An acidic surface interrupted by hydrophobic side chains poses a double problem for a binder, which has to cover the greasy patches without stripping water from carboxylates and leaving them unpaired. This site on acyl carrier protein from Bacillota presented that problem to an antibody Fv. Structures and outcomes alike were computed rather than measured, with every effect on binding judged from how a structure prediction model rated the interface.

Target sequence: MVFEKVAKILAEHKEIEVSEIHPESTLEELGLDSLDTVDLIMQFEDEFNVSLEMDEKIKTVGDIVKLIEDNME

Starting design: VH: QVQLQQWGAGLLKPSETLSLTCAVYGGSFTENRWSWIRQPPGKGLEWIGEIQHNGVTNYNPSLKSRVTMSVDTSKNQFSLKVSSVTAADTAVYFCARLSRERLAIDVWGKGTTVTVSS VL: QSVLTQPPSASGTPGQRVSISCSGSSSIIESSYVWWYQQLPGTAPKLLIFGDDKRPSGVPDRFSGSKSGTSASLAISGLRSEDEADYYCAARDIFKRRIVFGTGTKVTVL

Here is the predicted structure of the unmutated complex.
């Protein structure tokens, strides 16, 4: 559920197919720079009704999904 | 196009609760985020926090223990409360819009001067 | 505590170019867009620059923004007496979940 929405948002942002995005995909290999990250974090906050604190250790789409899940509720 | 109108009590005694309200005109209430910023006399700008239309808040950690923000989506209004005020809370308080499109605070209320007596 | 540091003052004569720096950690300046505000005495701030270098409609093109490394800059070309104001940079710090304003720069037109 969370992964599917995250993947859709990422796919729309980079204009790629959602099938190209996997939990192990890194933000770097998806071509996301630091500025993309600001916009995307705010989109995730809007989508999931959360407030997120980014961590430099977050590297993969799966890491983002876990961050979101940990802040839901 | 978007306009912010703010109001609330401007003179407080120590230990009282500051309470301000901001009304949003011209649409976009659910599409953007809503902020409060303050400016002590002769000093710089301090971000107090932001609130989304669904009630999700994010507060400046330095003020978090004393700050509560809320929304009333039926009136397109958002509010700020700061408890246990002291003279250090004397400032001009601004409500503002954080534009999701520009990723910046781009519309400001005119400000409300709040003075906490000593 | 996140800090965006600006020089406390800058000055120039009419027609000159004035630049104002905004320095911060890489987690703020490199990782986010920088905004700039003009605040005339007794008024609310006005957005001059967003997205590091973009001007809202109605802001003259003599105001320009740029960013390099851990520093952002606002330049005012063709300085005019009405540019005498306080100027603030700002950015969102997604690692600390806050918006940070710079320390402010008072521009004086001589």
């Amino acid at each position: 559920m969370v992964f599917e929405k995250v993947a859709k948002i990422l796919a729309e942002h980079k204009e790629i197919e959602v099938s190209e995005i996997h939990p192990e995909s890194t933000l770097e290999e998806l071509g996301l720079d630091s500025l993309d990250t600001v916009d995307l974090i705010m989109q995730f906050e809007d989508e999931f009704n959360v407030s997120l604190e980014m961590d430099e250790k977050i590297k993969t789409v799966g890491d983002i999904v876990k961050l979101i899940e940990d802040n839901m509720e | 196009q978007v306009q912010l109108q703010q109001w609330g009590a401007g003179l407080l005694k120590p230990s009282e609760t500051l309470s301000l309200t901001c009304a949003v005109y011209g649409g976009s209430f659910t599409e953007n985020r809503w902020s409060w910023i303050r400016q002590p006399p002769g000093k710089g700008l301090e971000w107090i926090g932001e609130i989304q239309h669904n009630g999700v808040t994010n507060y400046n950690p330095s003020l978090k223990s004393r700050v509560t923000m809320s929304v009333d989506t039926s009136k397109n209004q958002f509010s700020l409360k700061v408890s246990s005020v002291t003279a250090a809370d004397t400032a001009v308080y601004f409500c503002a819009r954080l534009s999701r499109e520009r990723l910046a605070i781009d519309v400001w209320g005119k400000g409300t001067t709040v003075t906490v007596s000593s | 505590q996140s800090v965006l540091t600006q020089p406390p003052s800058a000055s120039g004569t009419p027609g000159q170019r004035v630049s104002i720096s905004c320095s911060g950690s890489s987690s703020i300046i490199e990782s986010s867009y920088v905004w700039w505000y003009q605040q005339l005495p007794g008024t609310a701030p006005k957005l001059l620059i967003f997205g590091d270098d973009k001007r809202p409609s109605g802001v003259p093109d003599r105001f320009s923004g740029s960013k390099s490394g851990t520093s952002a800059s606002l330049a005012i070309s063709g300085l005019r007496s009405e540019d005498e104001a306080d100027y603030y940079c700002a950015a969102r710090d997604i690692f600390k979940r806050r918006i940070v304003f710079g320390t402010g720069t008072k521009v004086t037109v001589l």

Residues were numbered sequentially along each chain rather than by an antibody scheme. In the starting model, heavy-chain R33 and R100 formed salt bridges with the target helix bearing D39, E45 and D46, and both antibody chains gathered around target M42. Light-chain I94, F95 and R97 lay along the target loop from S51 to E56.

Heavy-chain Q52->Y, in CDR-H2, ranked far lower than the starting design. Glutamine had only grazed target E45, D46 and V50, and with tyrosine the complex could not be modelled reliably. A rigid ring may have fitted poorly there, although no contacts were available to confirm it. The starting design remained the current lead.

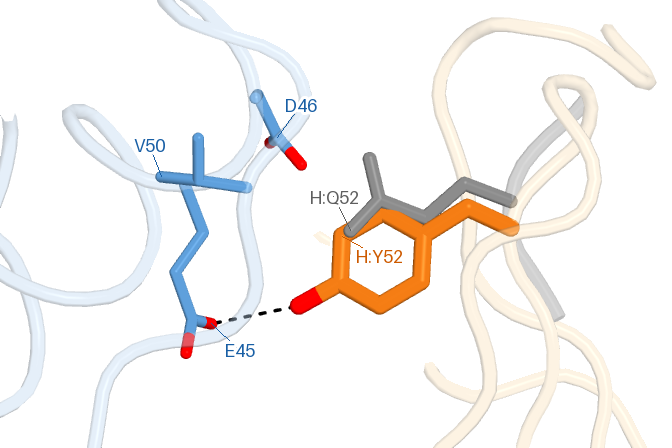
Heavy-chain Q52->Y is shown near target E45, D46 and V50, with the old side chain gray, the new one orange and target residues blue. Each close-up shows one of several predicted models, with close polar atoms joined by dashes; the description keeps to bonds found in a majority of the models.

Heavy-chain V56->D / light-chain R97->G was predicted to impair binding severely. The CDR-H2 valine had rested against target N49 and V50, while the CDR-L3 arginine had hydrogen-bonded to the backbone of target S51 and paired with E53. The mutant gave no dependable pose. Adding a carboxylate near an acidic surface and removing a well-connected side chain could each have contributed.

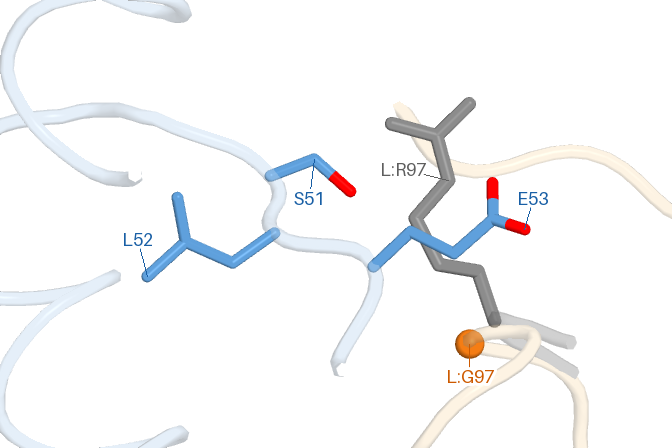
Light-chain R97->G is shown near target S51, L52 and E53, with the mutant laid onto the earlier design's pose.

Heavy-chain R100->T / light-chain I94->L was inferior by the score. In CDR-H3, arginine had formed salt bridges with target D39 and D46 and leaned on M42, whereas threonine made no lasting contact. The CDR-L3 leucine preserved the packing against target V38 and M54 and the backbone hydrogen bond to M54, and also reached I41. Lost charge pairing was therefore the likelier cause, though the substitutions were not separated.

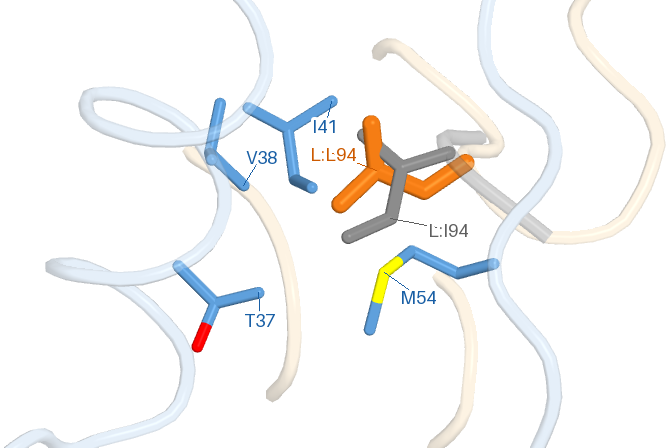
Light-chain I94->L is shown with target T37, V38, I41 and M54.

Heavy-chain Q52->R / light-chain S31->G was predicted to improve binding, and it became the current lead. Where glutamine had hardly engaged, arginine formed a salt bridge with target D46 and hydrogen bonds to S51 and the backbone of E45 and V50. It also packed against target E45, which heavy-chain R33 ceased to do. The CDR-L1 glycine, like the serine before it, only skimmed the target. Arginine's long reach and many hydrogen-bond donors offered the clearer explanation, but a contribution from glycine could not be excluded.

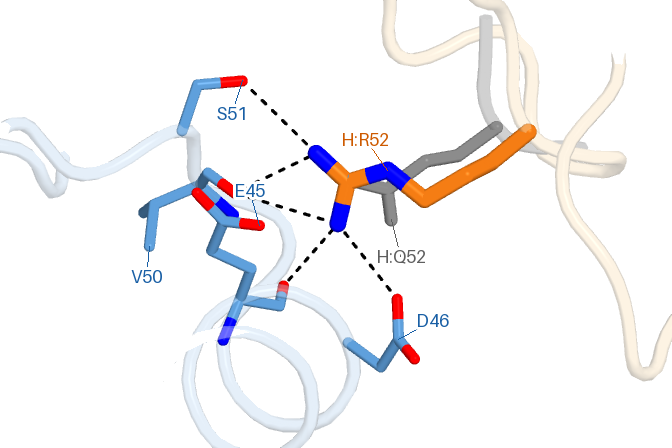
Heavy-chain Q52->R is shown with target E45, D46, V50 and S51.

Heavy-chain R52->K ranked lower than the current lead. Lysine kept the salt bridge with target D46 but lost the hydrogen bonds to E45, V50 and S51. Positive charge alone thus appeared insufficient: arginine's flat guanidinium group can link several acceptors across a span that lysine's single amino group cannot.

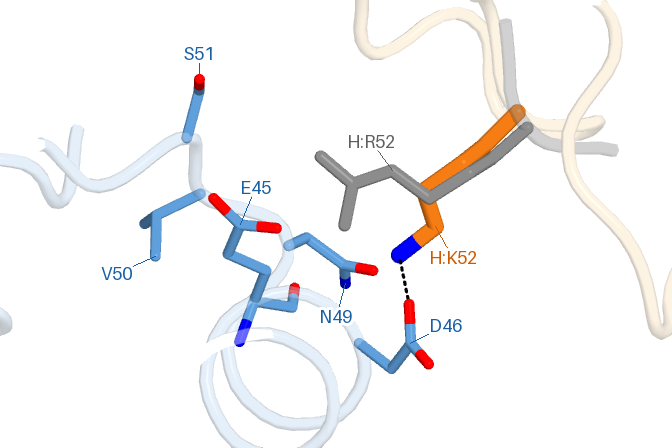
Heavy-chain R52->K is shown with target E45, D46, N49, V50 and S51.

Heavy-chain N58->Y / heavy-chain L103->Y was predicted to be very harmful. The CDR-H2 asparagine had lain at the fringe of target S51, and the CDR-H3 leucine had sat against target D39 and M42. No trustworthy pose emerged, so crowding by either ring remained a conjecture.

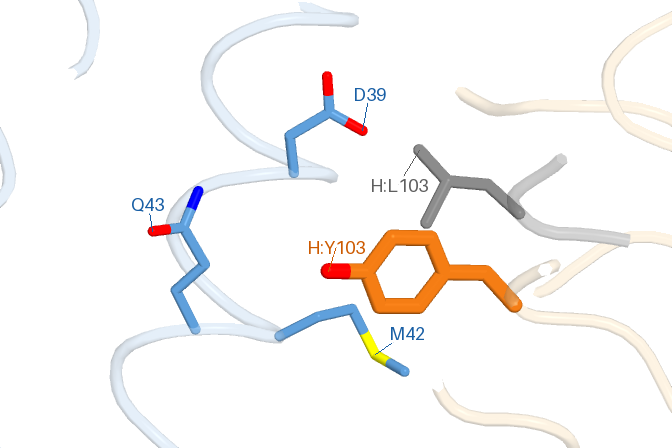
Heavy-chain L103->Y is shown with target D39, M42 and Q43.

Heavy-chain T57->Q / light-chain F95->Y ranked about level with the current lead and was not kept. The CDR-H2 residue stayed marginal to target S51, while tyrosine retained phenylalanine's packing against target M54 and D55, though not E56. Another aromatic ring seemed acceptable at this CDR-L3 position.

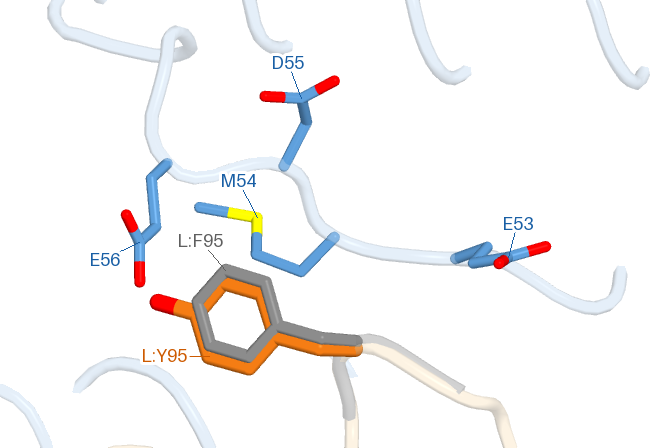
Light-chain F95->Y is shown with target E53, M54, D55 and E56.

Light-chain S32->F / light-chain R92->G was far inferior by the score. Phenylalanine in CDR-L1 stayed as peripheral as serine, and glycine in CDR-L3 gave up arginine's packing against target M42. Elsewhere, light-chain R97 left target S51 and paired with E45, and heavy-chain V56 slipped off target N49. A more flexible CDR-L3 may have unsettled its neighbours, although the added ring could also have mattered.

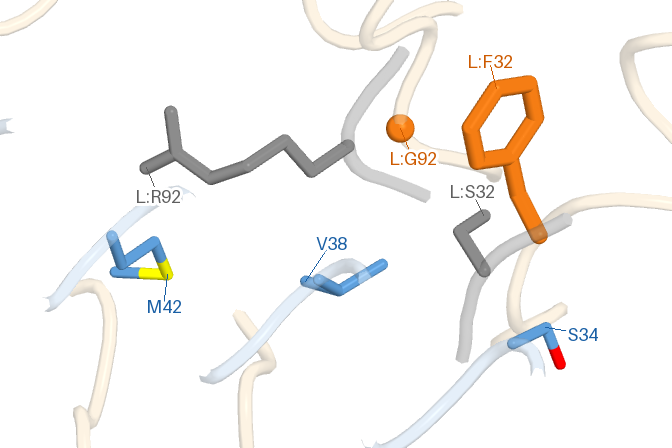
Light-chain S32->F / light-chain R92->G is shown with target S34, V38 and M42.

Light-chain G31->Q was predicted to be harmless but no help, so glycine stayed. Glutamine settled against target S34, which glycine had merely brushed. Extra contact at this edge of the site apparently counted for little.

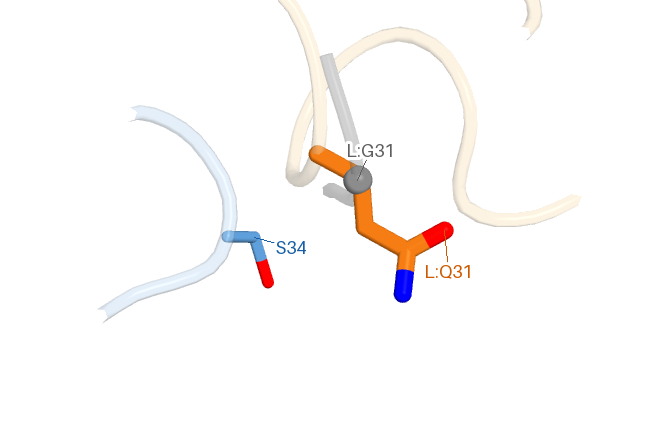
Light-chain G31->Q is shown beside target S34.

Light-chain F95->L ranked far lower. Phenylalanine had lain across target M54, D55 and E56, whereas leucine scarcely reached that loop. Light-chain I94 and R97 also lost their hydrogen bonds to the backbone of target M54 and S51, respectively. Since tyrosine had been tolerated, the position seemed to need a broad, flat ring, perhaps to hold the two loops in register.

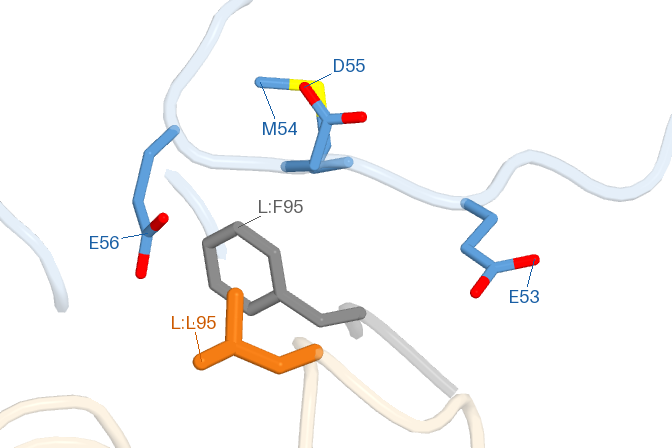
Light-chain F95->L is shown with target E53, M54, D55 and E56.

Light-chain R92->S was predicted to impair binding. Arginine had packed against target M42, and serine found no stable contact. This single substitution suggested that the arginine mattered even without a salt bridge to the target, plausibly because its long side chain helped enclose the methionine.

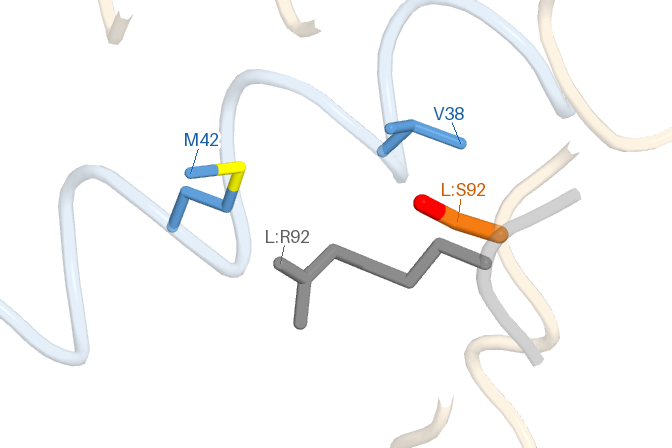
Light-chain R92->S is shown with target V38 and M42.

Light-chain K96->R / light-chain R97->N was superior by the score, and both substitutions passed into the current lead. At light-chain position 96, either residue only glanced off target E53. Asparagine gave up arginine's contacts with target S51 and E53, stayed against L52, and gained hydrogen bonds to E45 and the L52 backbone. Light-chain Y33 also reached target V38. A compact amide may have suited the space between the target's helix and loop, though neither substitution was tested alone.

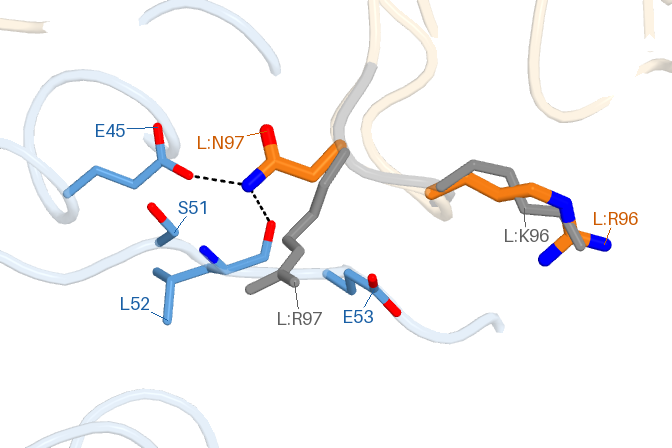
Light-chain K96->R / light-chain R97->N is shown with target E45, S51, L52 and E53.

Light-chain G31->H left the ranking essentially unchanged and was not adopted. Histidine met target S34 more closely than glycine had, and light-chain I94 picked up target I41. As with glutamine here, more contact brought no predicted benefit.

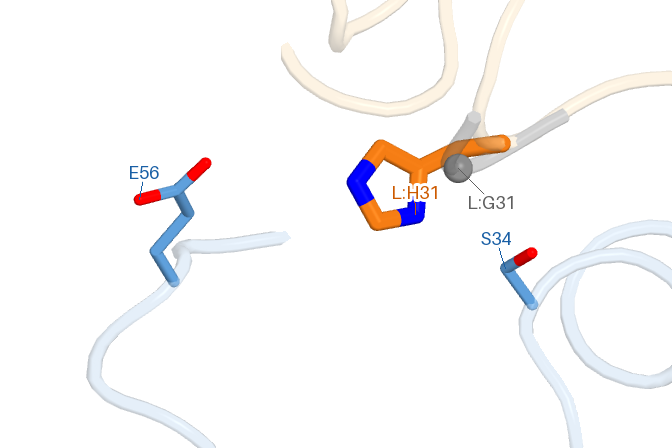
Light-chain G31->H is shown with target S34 and E56.

Heavy-chain L98->F, in CDR-H3, was predicted to be helpful and was carried forward. Both side chains packed against target M42. Light-chain I94 gained contact with target T37, while heavy-chain L103 lost target D39 and light-chain Y33 lost target V38. These exchanges did not clearly explain the gain, but aromatic rings often interact favorably with methionine sulfur, and phenylalanine may have made the better partner.

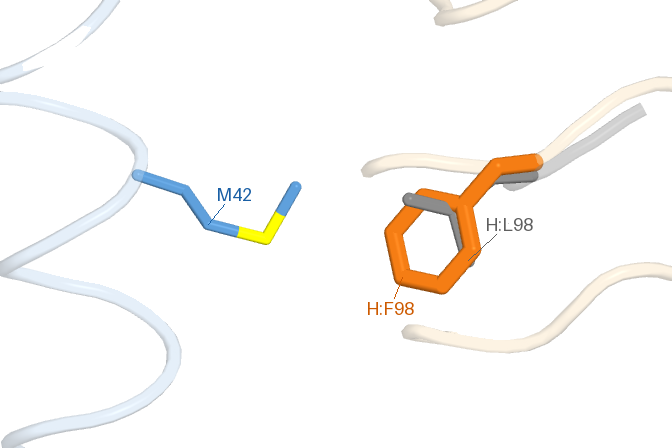
Heavy-chain L98->F is shown beside target M42.

Light-chain N97->W ranked far below the current lead. Tryptophan kept a hydrogen bond to target E45 and spread across V38, I41, M42, E45, L52 and E53, but lost the bond to the L52 backbone. Heavy-chain R52 also lost its bond to target S51, and heavy-chain V56 and light-chain I94 came away from target N49 and T37, respectively. The bulky ring probably made its contacts at the expense of the surrounding fit.

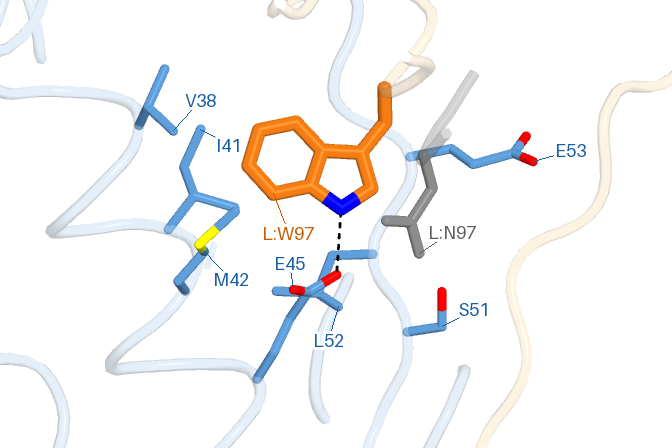
Light-chain N97->W is shown with target V38, I41, M42, E45, S51, L52 and E53.

Heavy-chain N58->R / light-chain N97->I was predicted to be harmful. The heavy-chain asparagine had hardly met the target, but arginine paired with target E45 and bonded to the L52 backbone, taking over the light-chain asparagine's partners. Isoleucine rested against target I41, and light-chain I94 lost both its packing and its backbone hydrogen bond with target M54. That loss may have outweighed the new heavy-chain contacts.

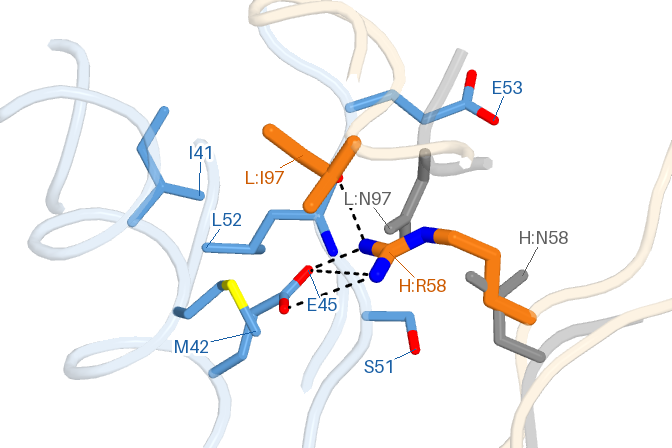
Heavy-chain N58->R / light-chain N97->I is shown with target I41, M42, E45, S51, L52 and E53.

Light-chain S32->D / light-chain R92->Y was inferior by the score. Tyrosine maintained contact with target M42 and added V38, which aspartate also pressed against more closely than serine had. However, light-chain N97 lost its hydrogen bond to target E45, and light-chain I94 lost target T37. Removing a positive charge while adding a negative one may also have been unfavorable against so acidic a protein.

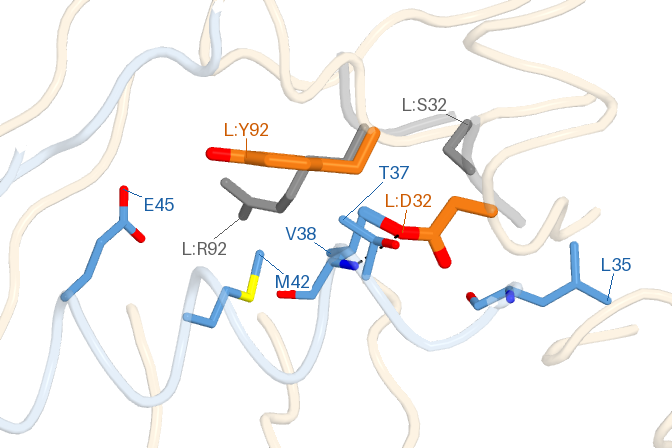
Light-chain S32->D / light-chain R92->Y is shown with target L35, T37, V38, M42 and E45.

Heavy-chain V56->I / light-chain E30->A was predicted to be neutral, and the current lead stood. Isoleucine lay against target N49 as valine had, and the CDR-L1 alanine, like glutamate, remained on the outskirts near target S34. Removing this peripheral negative charge brought no evident reward.

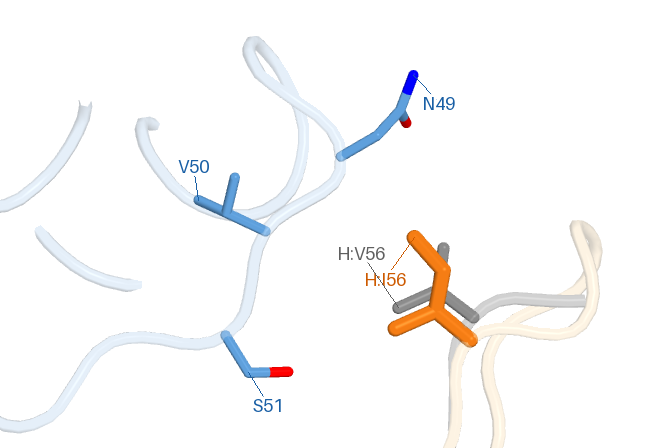
Heavy-chain V56->I is shown with target N49, V50 and S51.

The best design overall carried heavy-chain Q52->R / L98->F and light-chain S31->G / K96->R / R97->N. It ranked far higher than the starting design, and its interface was predicted with confidence.

Final design: VH: QVQLQQWGAGLLKPSETLSLTCAVYGGSFTENRWSWIRQPPGKGLEWIGEIRHNGVTNYNPSLKSRVTMSVDTSKNQFSLKVSSVTAADTAVYFCARFSRERLAIDVWGKGTTVTVSS VL: QSVLTQPPSASGTPGQRVSISCSGSSSIIEGSYVWWYQQLPGTAPKLLIFGDDKRPSGVPDRFSGSKSGTSASLAISGLRSEDEADYYCAARDIFRNRIVFGTGTKVTVL

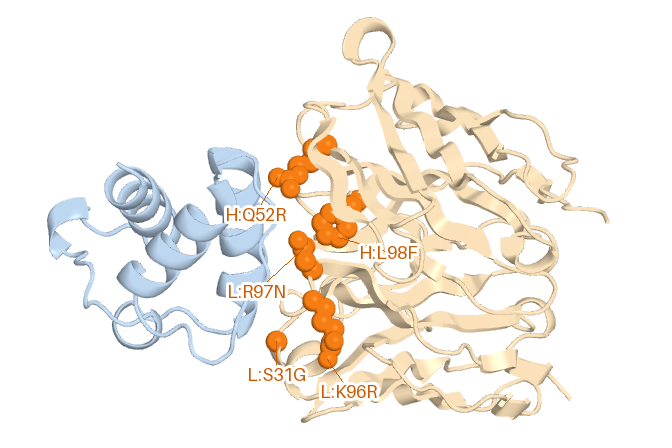
The whole final complex is shown with the target pale blue, the binder pale orange and the side chains that differ from the start as orange spheres.

Taken together, the predictions favored arginines facing the target's acidic helix, with heavy-chain R33, R52 and R100 sharing target D39, E45 and D46. At heavy-chain position 52, hydrogen bonding seemed to matter alongside charge. Around target M42 they favored an aromatic ring at heavy-chain position 98 and the long arginine at light-chain position 92. Along the target loop, the preferred arrangement had an aliphatic residue at light-chain position 94 with its backbone bonded to target M54, an aromatic ring at light-chain position 95, and a compact amide at light-chain position 97 linking target E45 and L52.

The predictions disfavored shortening the tested arginines at heavy-chain positions 52 and 100 or light-chain position 92, although the evidence at heavy-chain position 100 came from a paired substitution. They also disfavored removing the ring at light-chain position 95 and placing large aromatics at heavy-chain position 52 or light-chain position 97. Rim positions such as light-chain 30 and 31 appeared tolerant, whereas new contacts gained at the cost of existing hydrogen bonds to the target backbone tended to accompany weaker predicted binding.